Designing a nanobody against a hemerythrin-like protein

The starting design is a 117-residue nanobody whose three binding loops, CDR1 to CDR3, rest on a helical face of the target, a hemerythrin-like domain-containing protein from Bacillaceae. All structures and outcomes here are model predictions, untested by experiment.

Target sequence: MSGPALRKVDSHSAIHDAALQEARELTNVIERFWRNGNKERALKTAFITIEHWQTRTLAHADAEEEGLYQEIAAQSSEKHEKIMGLKRDHDLMRGIVSDLKEELSTNGMNEGIIQQLHALIIIDELHNQDEMKVLPDH

Starting nanobody: QVQLVESGGGLVQAGGSLRLSCAASGIDDIIFSMAWYRQDPGKQRALVARISLTGTINYDDSVKGRFTISRDNAKNTVHLQMNSLKPEDTAVYYCNAKLLSTLRDYWGQGTQVTVSS

Predicted starting complex, target first:
């Protein structure tokens, strides 16, 4: 995926950036529906957004942990420690996504849902910055 | 049935301008984003410009400053104003829409843009 003639490279960073950008836009849409009193659409969009986290960012996280992260962690004890930190970021995001799904299913849309969706975005942003320092360039 | 119909393509000399339009019909959902992609022979479609429901715009670096995307939500229409065209802009351009309820992509049939030197 790329602009004209230039889009020949699948990269780790590009996958993360696309999914994160979509998550930001979905969260903004949820917030607009919620603030405008359209609670039904806010609720539906929140479920779509949780599934988006699960099937895009977290599915990619699973693949990283089963492959590339193991390879990098084996290179040195310093890299092993950095990979452990990156996996912790993934575990925090998994926990938040799980809590969001439970809360939304049980109690419906509320302000706490929006807060946790923004927290996911911030965690993923910080995670991606740290990951760029550790992973091979493309 | 969701249909995307592109128009505005054609042959133009380098330095010229074209305006692509895409109208979406058969939509019973909110359009999350609309975009223009291009396809070169033997390659996958590549993003040229995207505009989201909230107004966020993304451009490929090669077209920044020359192309402008805009969206008319009332008519479910997206436009791509292509200025300062170069021969390397020659491609088939496809309209894309992503619907909110499924986040699935829909595509137009494509419109040829040819920029002669």
């Amino acid at each position: 995926m790329s602009g004209p003639a230039l889009r020949k490279v699948d990269s780790h960073s590009a996958i993360h950036d696309a999914a994160l950008q979509e998550a930001r836009e979905l969260t903004n849409v949820i917030e607009r529906f919620w603030r405008n009193g359209n609670k039904e659409r806010a609720l539906k969009t929140a479920f779509i957004t949780i599934e988006h986290w699960q099937t895009r960012t977290l599915a990619h996280a699973d693949a990283e942990e089963e492959g590339l992260y193991q390879e990098i962690a084996a290179q040195s004890s310093e890299k092993h420690e950095k990979i452990m930190g990156l996996k912790r970021d993934h575990d925090l995001m998994r926990g938040i996504v799980s809590d969001l799904k439970e809360e939304l299913s049980t109690n419906g849309m509320n302000e706490g849902i929006i807060q946790q969706l923004h927290a996911l975005i911030i965690i993923d942003e910080l995670h991606n910055q740290d990951e760029m320092k550790v992973l091979p360039d493309h | 049935q969701v249909q995307l119909v592109e128009s505005g393509g054609g042959l133009v000399q380098a330095g010229g301008s074209l305006r692509l339009s895409c109208a979406a019909s058969g939509i019973d959902d909110i359009i999350f984003s609309m975009a223009w992609y291009r396809q070169d022979p033997g390659k996958q479609r590549a993003l040229v410009a995207r505009i989201s429901l909230t107004g966020t715009i993304n451009y490929d670096d090669s077209v920044k400053g020359r192309f402008t995307i805009s969206r008319d939500n009332a008519k479910n229409t997206v436009h791509l104003q292509m200025n300062s065209l170069k021969p390397e802009d020659t491609a088939v351009y496809y309209c894309n829409a992503k619907l909110l309820s499924t986040l699935r992509d829909y595509w137009g049939q494509g419109t040829q843009v040819t920029v002669s030197s």

Numbering runs sequentially along each chain rather than following an antibody scheme. In CDR1, Ile30 meets the target's Arg41, and Phe32 covers its Glu25, Leu26 and Val29. In CDR2, Ser52, Leu53 and Thr54 line the target's Glu25, Val29 and Arg32. In CDR3, Leu100 touches the target's Phe33, and Leu103 its Leu26, Ile48 and His52. Every mutation is made in the nanobody, on the running best.

The first trial is Thr54Ser. The threonine lies against the target's Val29 and Arg32, with a backbone hydrogen bond to Arg32. Predicted affinity falls below that of the running best, which stays in place. Serine hydrogen-bonds to Glu25 but gives up the old contacts, suggesting that threonine's methyl group helps seat the loop.

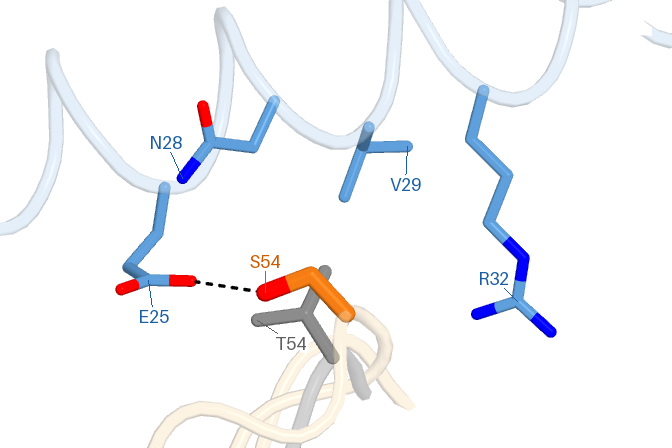
Thr54Ser, with the old side chain gray, the new one orange, and target residues Glu25, Asn28, Val29 and Arg32 blue. Throughout, dashed lines are the polar contacts of just the one model drawn; the text goes by what most predictions agree on, which may be fewer bonds.

Next comes Lys98Leu, in CDR3, where the lysine only grazes the target's Glu22. With leucine introduced, the modelled complex is far weaker, and the mutation is dropped. No reliable binding arrangement emerges. Opposite charges attract even without close contact, so the lysine may contribute more than its light touch suggests.

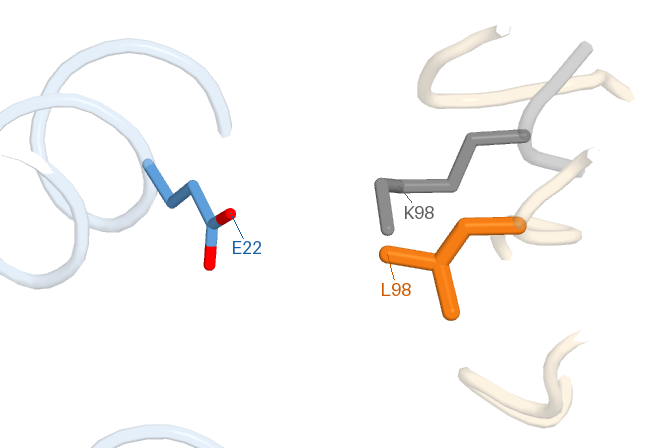
Lys98Leu with the target's Glu22.

Leu100Val shortens the side chain that rests on the target's Phe33. This variant is predicted to underperform the running best by a wide margin, and its placement on the target is uncertain. Valine is still hydrophobic, but it branches closer to the backbone and may not reach the ring.

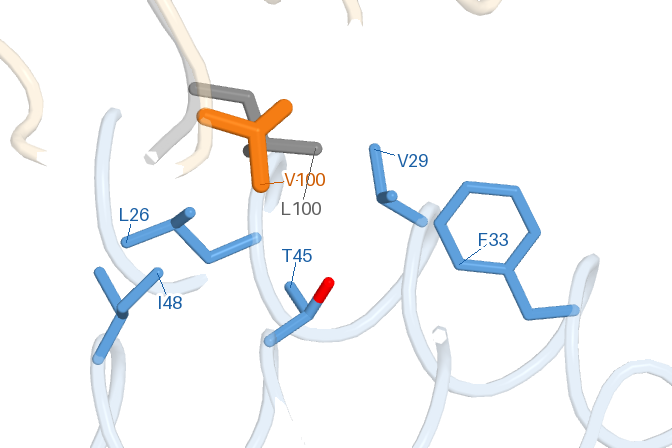
Leu100Val with the target's Leu26, Val29, Phe33, Thr45 and Ile48.

Ile30Lys replaces the residue leaning on the target's Arg41. The takeaway is that predicted binding deteriorates sharply. The model cannot settle on a complex, plausibly because the new positive charge repels the arginine.

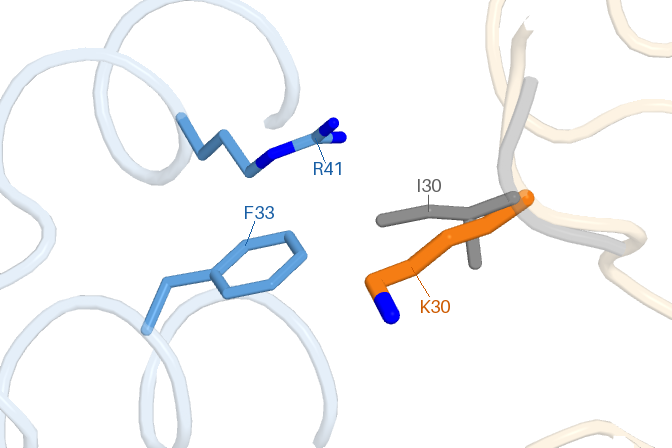
Ile30Lys with the target's Phe33 and Arg41.

Thr54Arg returns to the threonine beside the target's Val29 and Arg32. The mutant's computed binding is greatly diminished, so the starting design remains the running best. There is no dependable structure to inspect, but a long, positive side chain could both crowd this spot and repel Arg32.

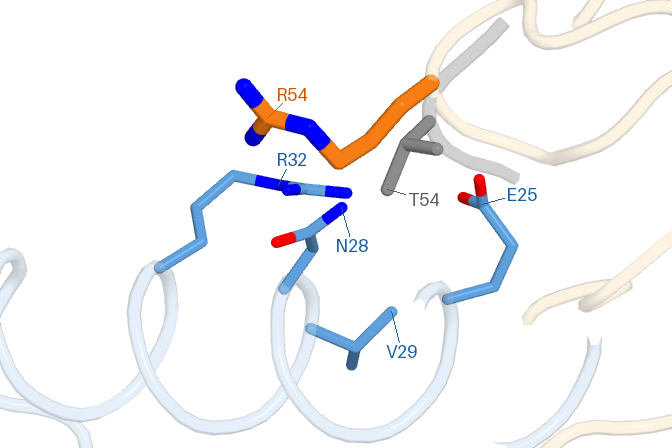
Thr54Arg with the target's Glu25, Asn28, Val29 and Arg32.

Ser101Asp changes a CDR3 serine that just brushes the target's Ile48. The predicted verdict is beneficial, and this variant becomes the running best. Aspartate forms salt bridges with the target's Arg41 and Lys44 and also nestles against Lys44. The gain probably comes from giving this basic patch a negative partner.

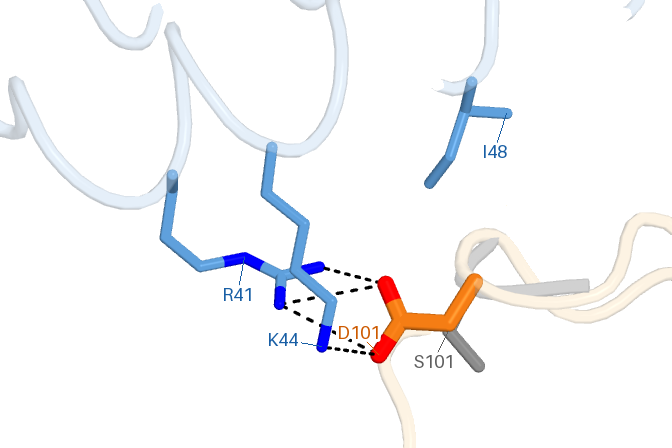
Ser101Asp with the target's Arg41, Lys44 and Ile48.

With Asp101 carried forward, Leu53Phe enlarges the residue touching the target's Val29. Predicted affinity stays about level with the running best, and leucine is kept. The ring holds on to Val29 and also reaches Phe33, a reminder that an added contact need not bring an advantage.

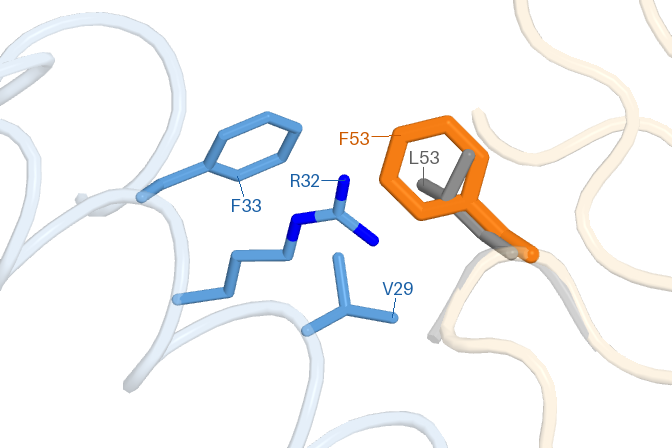
Leu53Phe with the target's Val29, Arg32 and Phe33.

Thr56Asn alters a CDR2 residue that lies against the target's Glu25 and hydrogen-bonds to it. The modelled complex is essentially no different in strength, so threonine stays. Asparagine reproduces both interactions, apparently doing the same job.

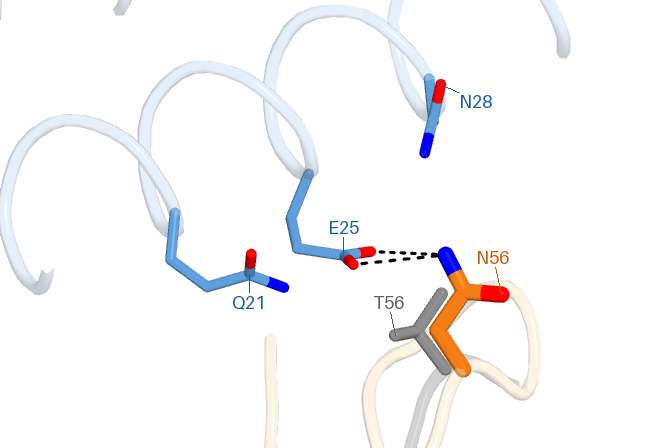
Thr56Asn with the target's Gln21, Glu25 and Asn28.

Leu100Phe puts an aromatic ring in place of the leucine contacting the target's Phe33. It is predicted to fall far short of the running best, and no convincing docked arrangement is found. Since smaller valine also fares badly, this position seems to require leucine's size and shape, beyond hydrophobicity alone.

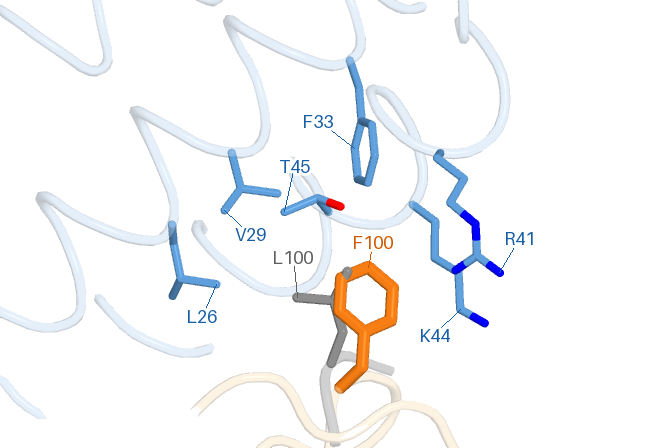
Leu100Phe with the target's Leu26, Val29, Phe33, Arg41, Lys44 and Thr45.

Ser52Trp exchanges a small residue, which touches and hydrogen-bonds to the target's Glu25, for the largest one. Here predicted binding improves greatly, giving a new running best. Tryptophan loses the hydrogen bond but spreads over the target's Gln21, Glu22 and Glu25. Elsewhere, the nanobody's Asp101 gains contact with Ile48, while its Thr54 leaves Val29. Even polar side chains have nonpolar methylene groups, and covering these with a broad ring likely explains the gain.

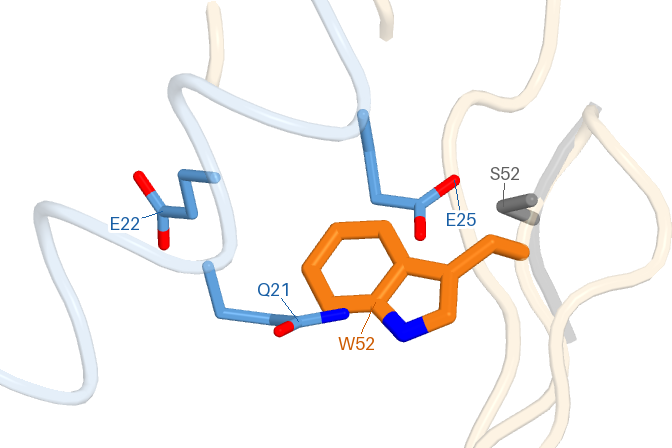
Ser52Trp with the target's Gln21, Glu22 and Glu25.

On the design carrying Trp52 and Asp101, Leu53Asn makes the residue against the target's Val29 polar. The mutant's computed binding is roughly preserved, and it is not adopted. Asparagine still touches Val29, although the neighboring Thr54 stops resting against the target's Arg32. Position 53 evidently need not be hydrophobic.

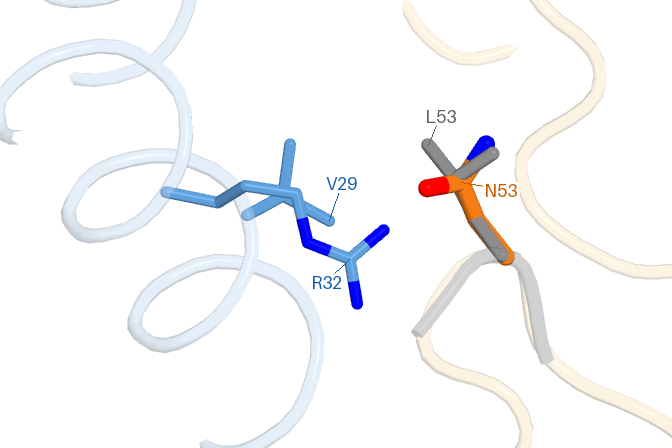
Leu53Asn with the target's Val29 and Arg32.

Leu53Met offers the target's Val29 a flexible, unbranched partner instead of leucine. The predicted effect is negligible, so leucine remains. Methionine maintains the contact, as phenylalanine and asparagine do, which suggests an undemanding position.

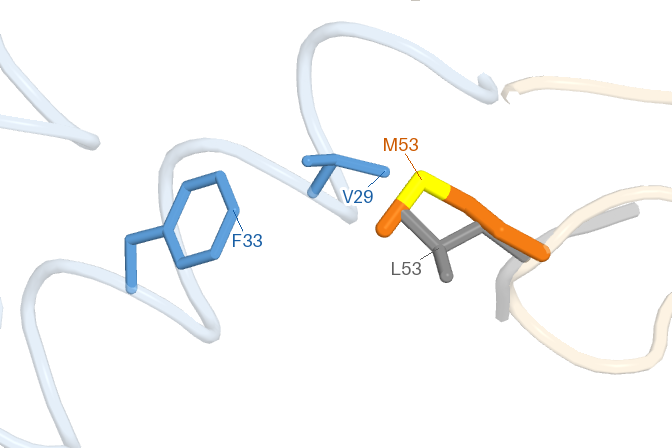
Leu53Met with the target's Val29 and Phe33.

Thr54Val swaps a hydroxyl for a methyl. In the running best, this threonine hydrogen-bonds to the target's Glu25, touches Asn28 and Arg32, and has its backbone bond to Arg32. Predicted affinity is about retained, and threonine stays. Valine loses the Glu25 bond, keeps the rest and adds Val29, which the nanobody's Leu100 now also meets. Taken with the serine and arginine results, this suggests that a compact, branched shape matters more than the hydroxyl.

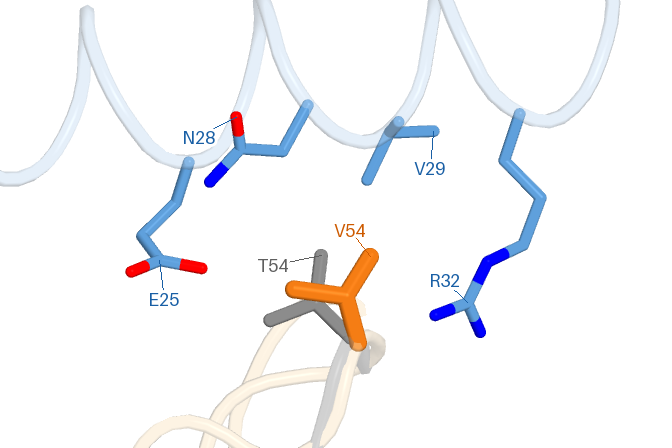
Thr54Val with the target's Glu25, Asn28, Val29 and Arg32.

Phe32Gln removes the ring lying over the target's Glu25 and Leu26. With glutamine there, the modelled complex is weaker, and phenylalanine is retained. Glutamine hydrogen-bonds to Glu22 but abandons both old partners. The nanobody's Leu100 picks up Val29, while its Asp101 loses Ile48. The new bond seems a poor exchange for the ring's nonpolar contact.

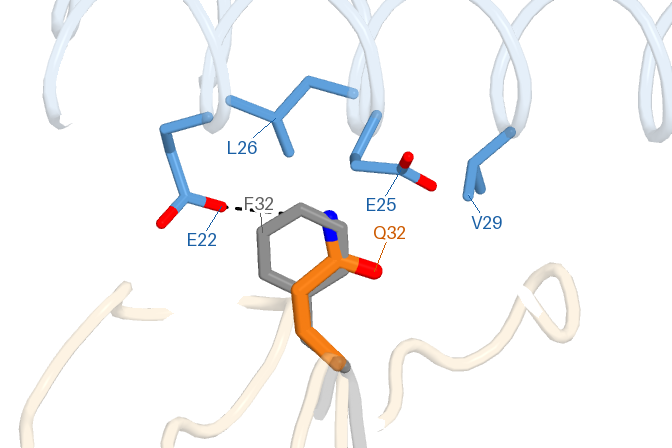
Phe32Gln with the target's Glu22, Glu25, Leu26 and Val29.

Ile30Gln revisits an isoleucine that now only skims the target's Phe33 and Arg41. The variant is predicted to roughly match the running best and does not replace it. Glutamine hydrogen-bonds to Arg41, and the nanobody's Leu100 gains Val29. Tolerance of a neutral polar residue supports the idea that lysine's problem here is its charge, though that trial used an earlier design.

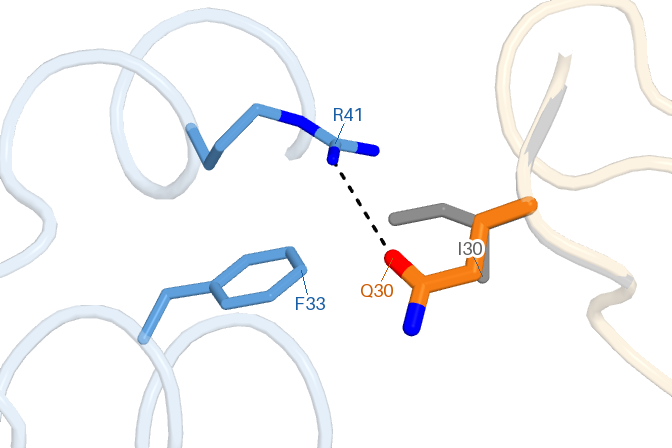
Ile30Gln with the target's Phe33 and Arg41.

Thr56Val takes the hydroxyl from a residue that both touches and hydrogen-bonds to the target's Glu25. Predicted binding holds about steady, leaving the running best unchanged. Valine stays against Glu25 without the bond, and the nanobody's Asp101 slips off Ile48. The hydrogen bond at position 56 therefore looks dispensable.

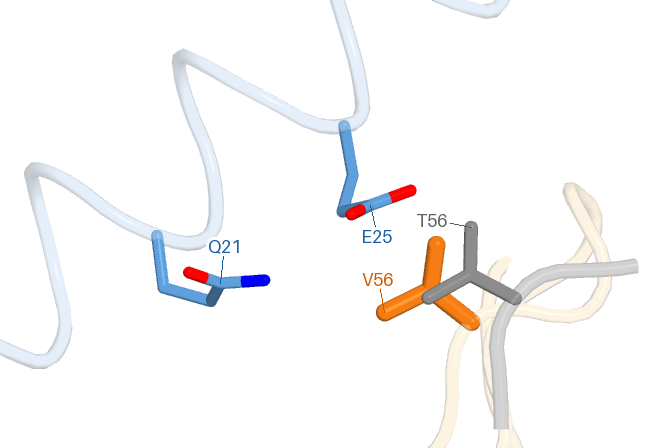
Thr56Val with the target's Gln21 and Glu25.

Phe32Tyr adds a hydroxyl to the ring covering the target's Glu25 and Leu26. The mutant's computed binding is greatly diminished, and it is set aside. Tyrosine keeps Leu26 but trades Glu25 for Glu22, and the nanobody's Leu103 loses the target's His52. Like glutamine, it may fit poorly because it brings a polar group, but these shifts do not fully explain so large a drop.

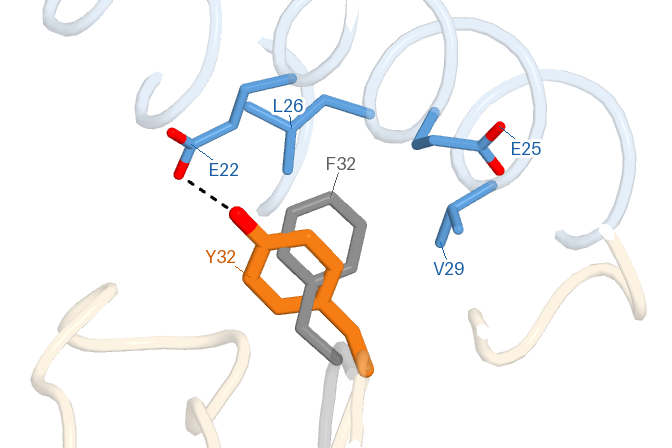
Phe32Tyr with the target's Glu22, Glu25, Leu26 and Val29.

The overall best design carries Ser52Trp and Ser101Asp. It is predicted to bind far better than the starting nanobody, and its interface is modelled with confidence.

Final nanobody: QVQLVESGGGLVQAGGSLRLSCAASGIDDIIFSMAWYRQDPGKQRALVARIWLTGTINYDDSVKGRFTISRDNAKNTVHLQMNSLKPEDTAVYYCNAKLLDTLRDYWGQGTQVTVSS

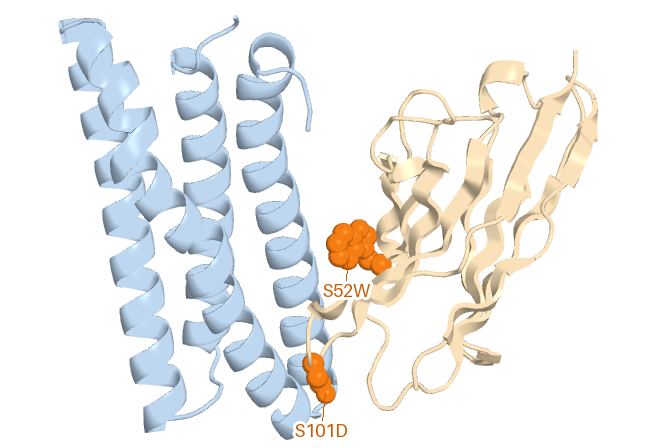
The final complex, with the target pale blue, the nanobody pale orange, and the changed side chains, Trp52 and Asp101, as orange spheres.

For this target, the predictions favor a closely fitted nonpolar center with complementary charges around it. The center uses the nanobody's Phe32 against the target's Glu25 and Leu26, Leu100 against Phe33, and Leu103, which no trial varies, against Leu26, Ile48 and His52. Position 52 benefits from a broad aromatic ring across the target's Gln21, Glu22 and Glu25. Position 101 suits an acid facing the target's Arg41 and Lys44, and position 98 a lysine, which in the final design forms a salt bridge with the target's Glu22. Position 54 prefers compact, branched threonine or valine, while positions 53 and 56 accept every replacement tried and position 30 accepts glutamine.

The predictions argue against positive side chains at nanobody positions 30 and 54, near the target's arginines, and against trimming Thr54 to serine. They also disfavor removing the charge at 98, shrinking or enlarging Leu100, and adding polarity at 32, even by as little as a hydroxyl.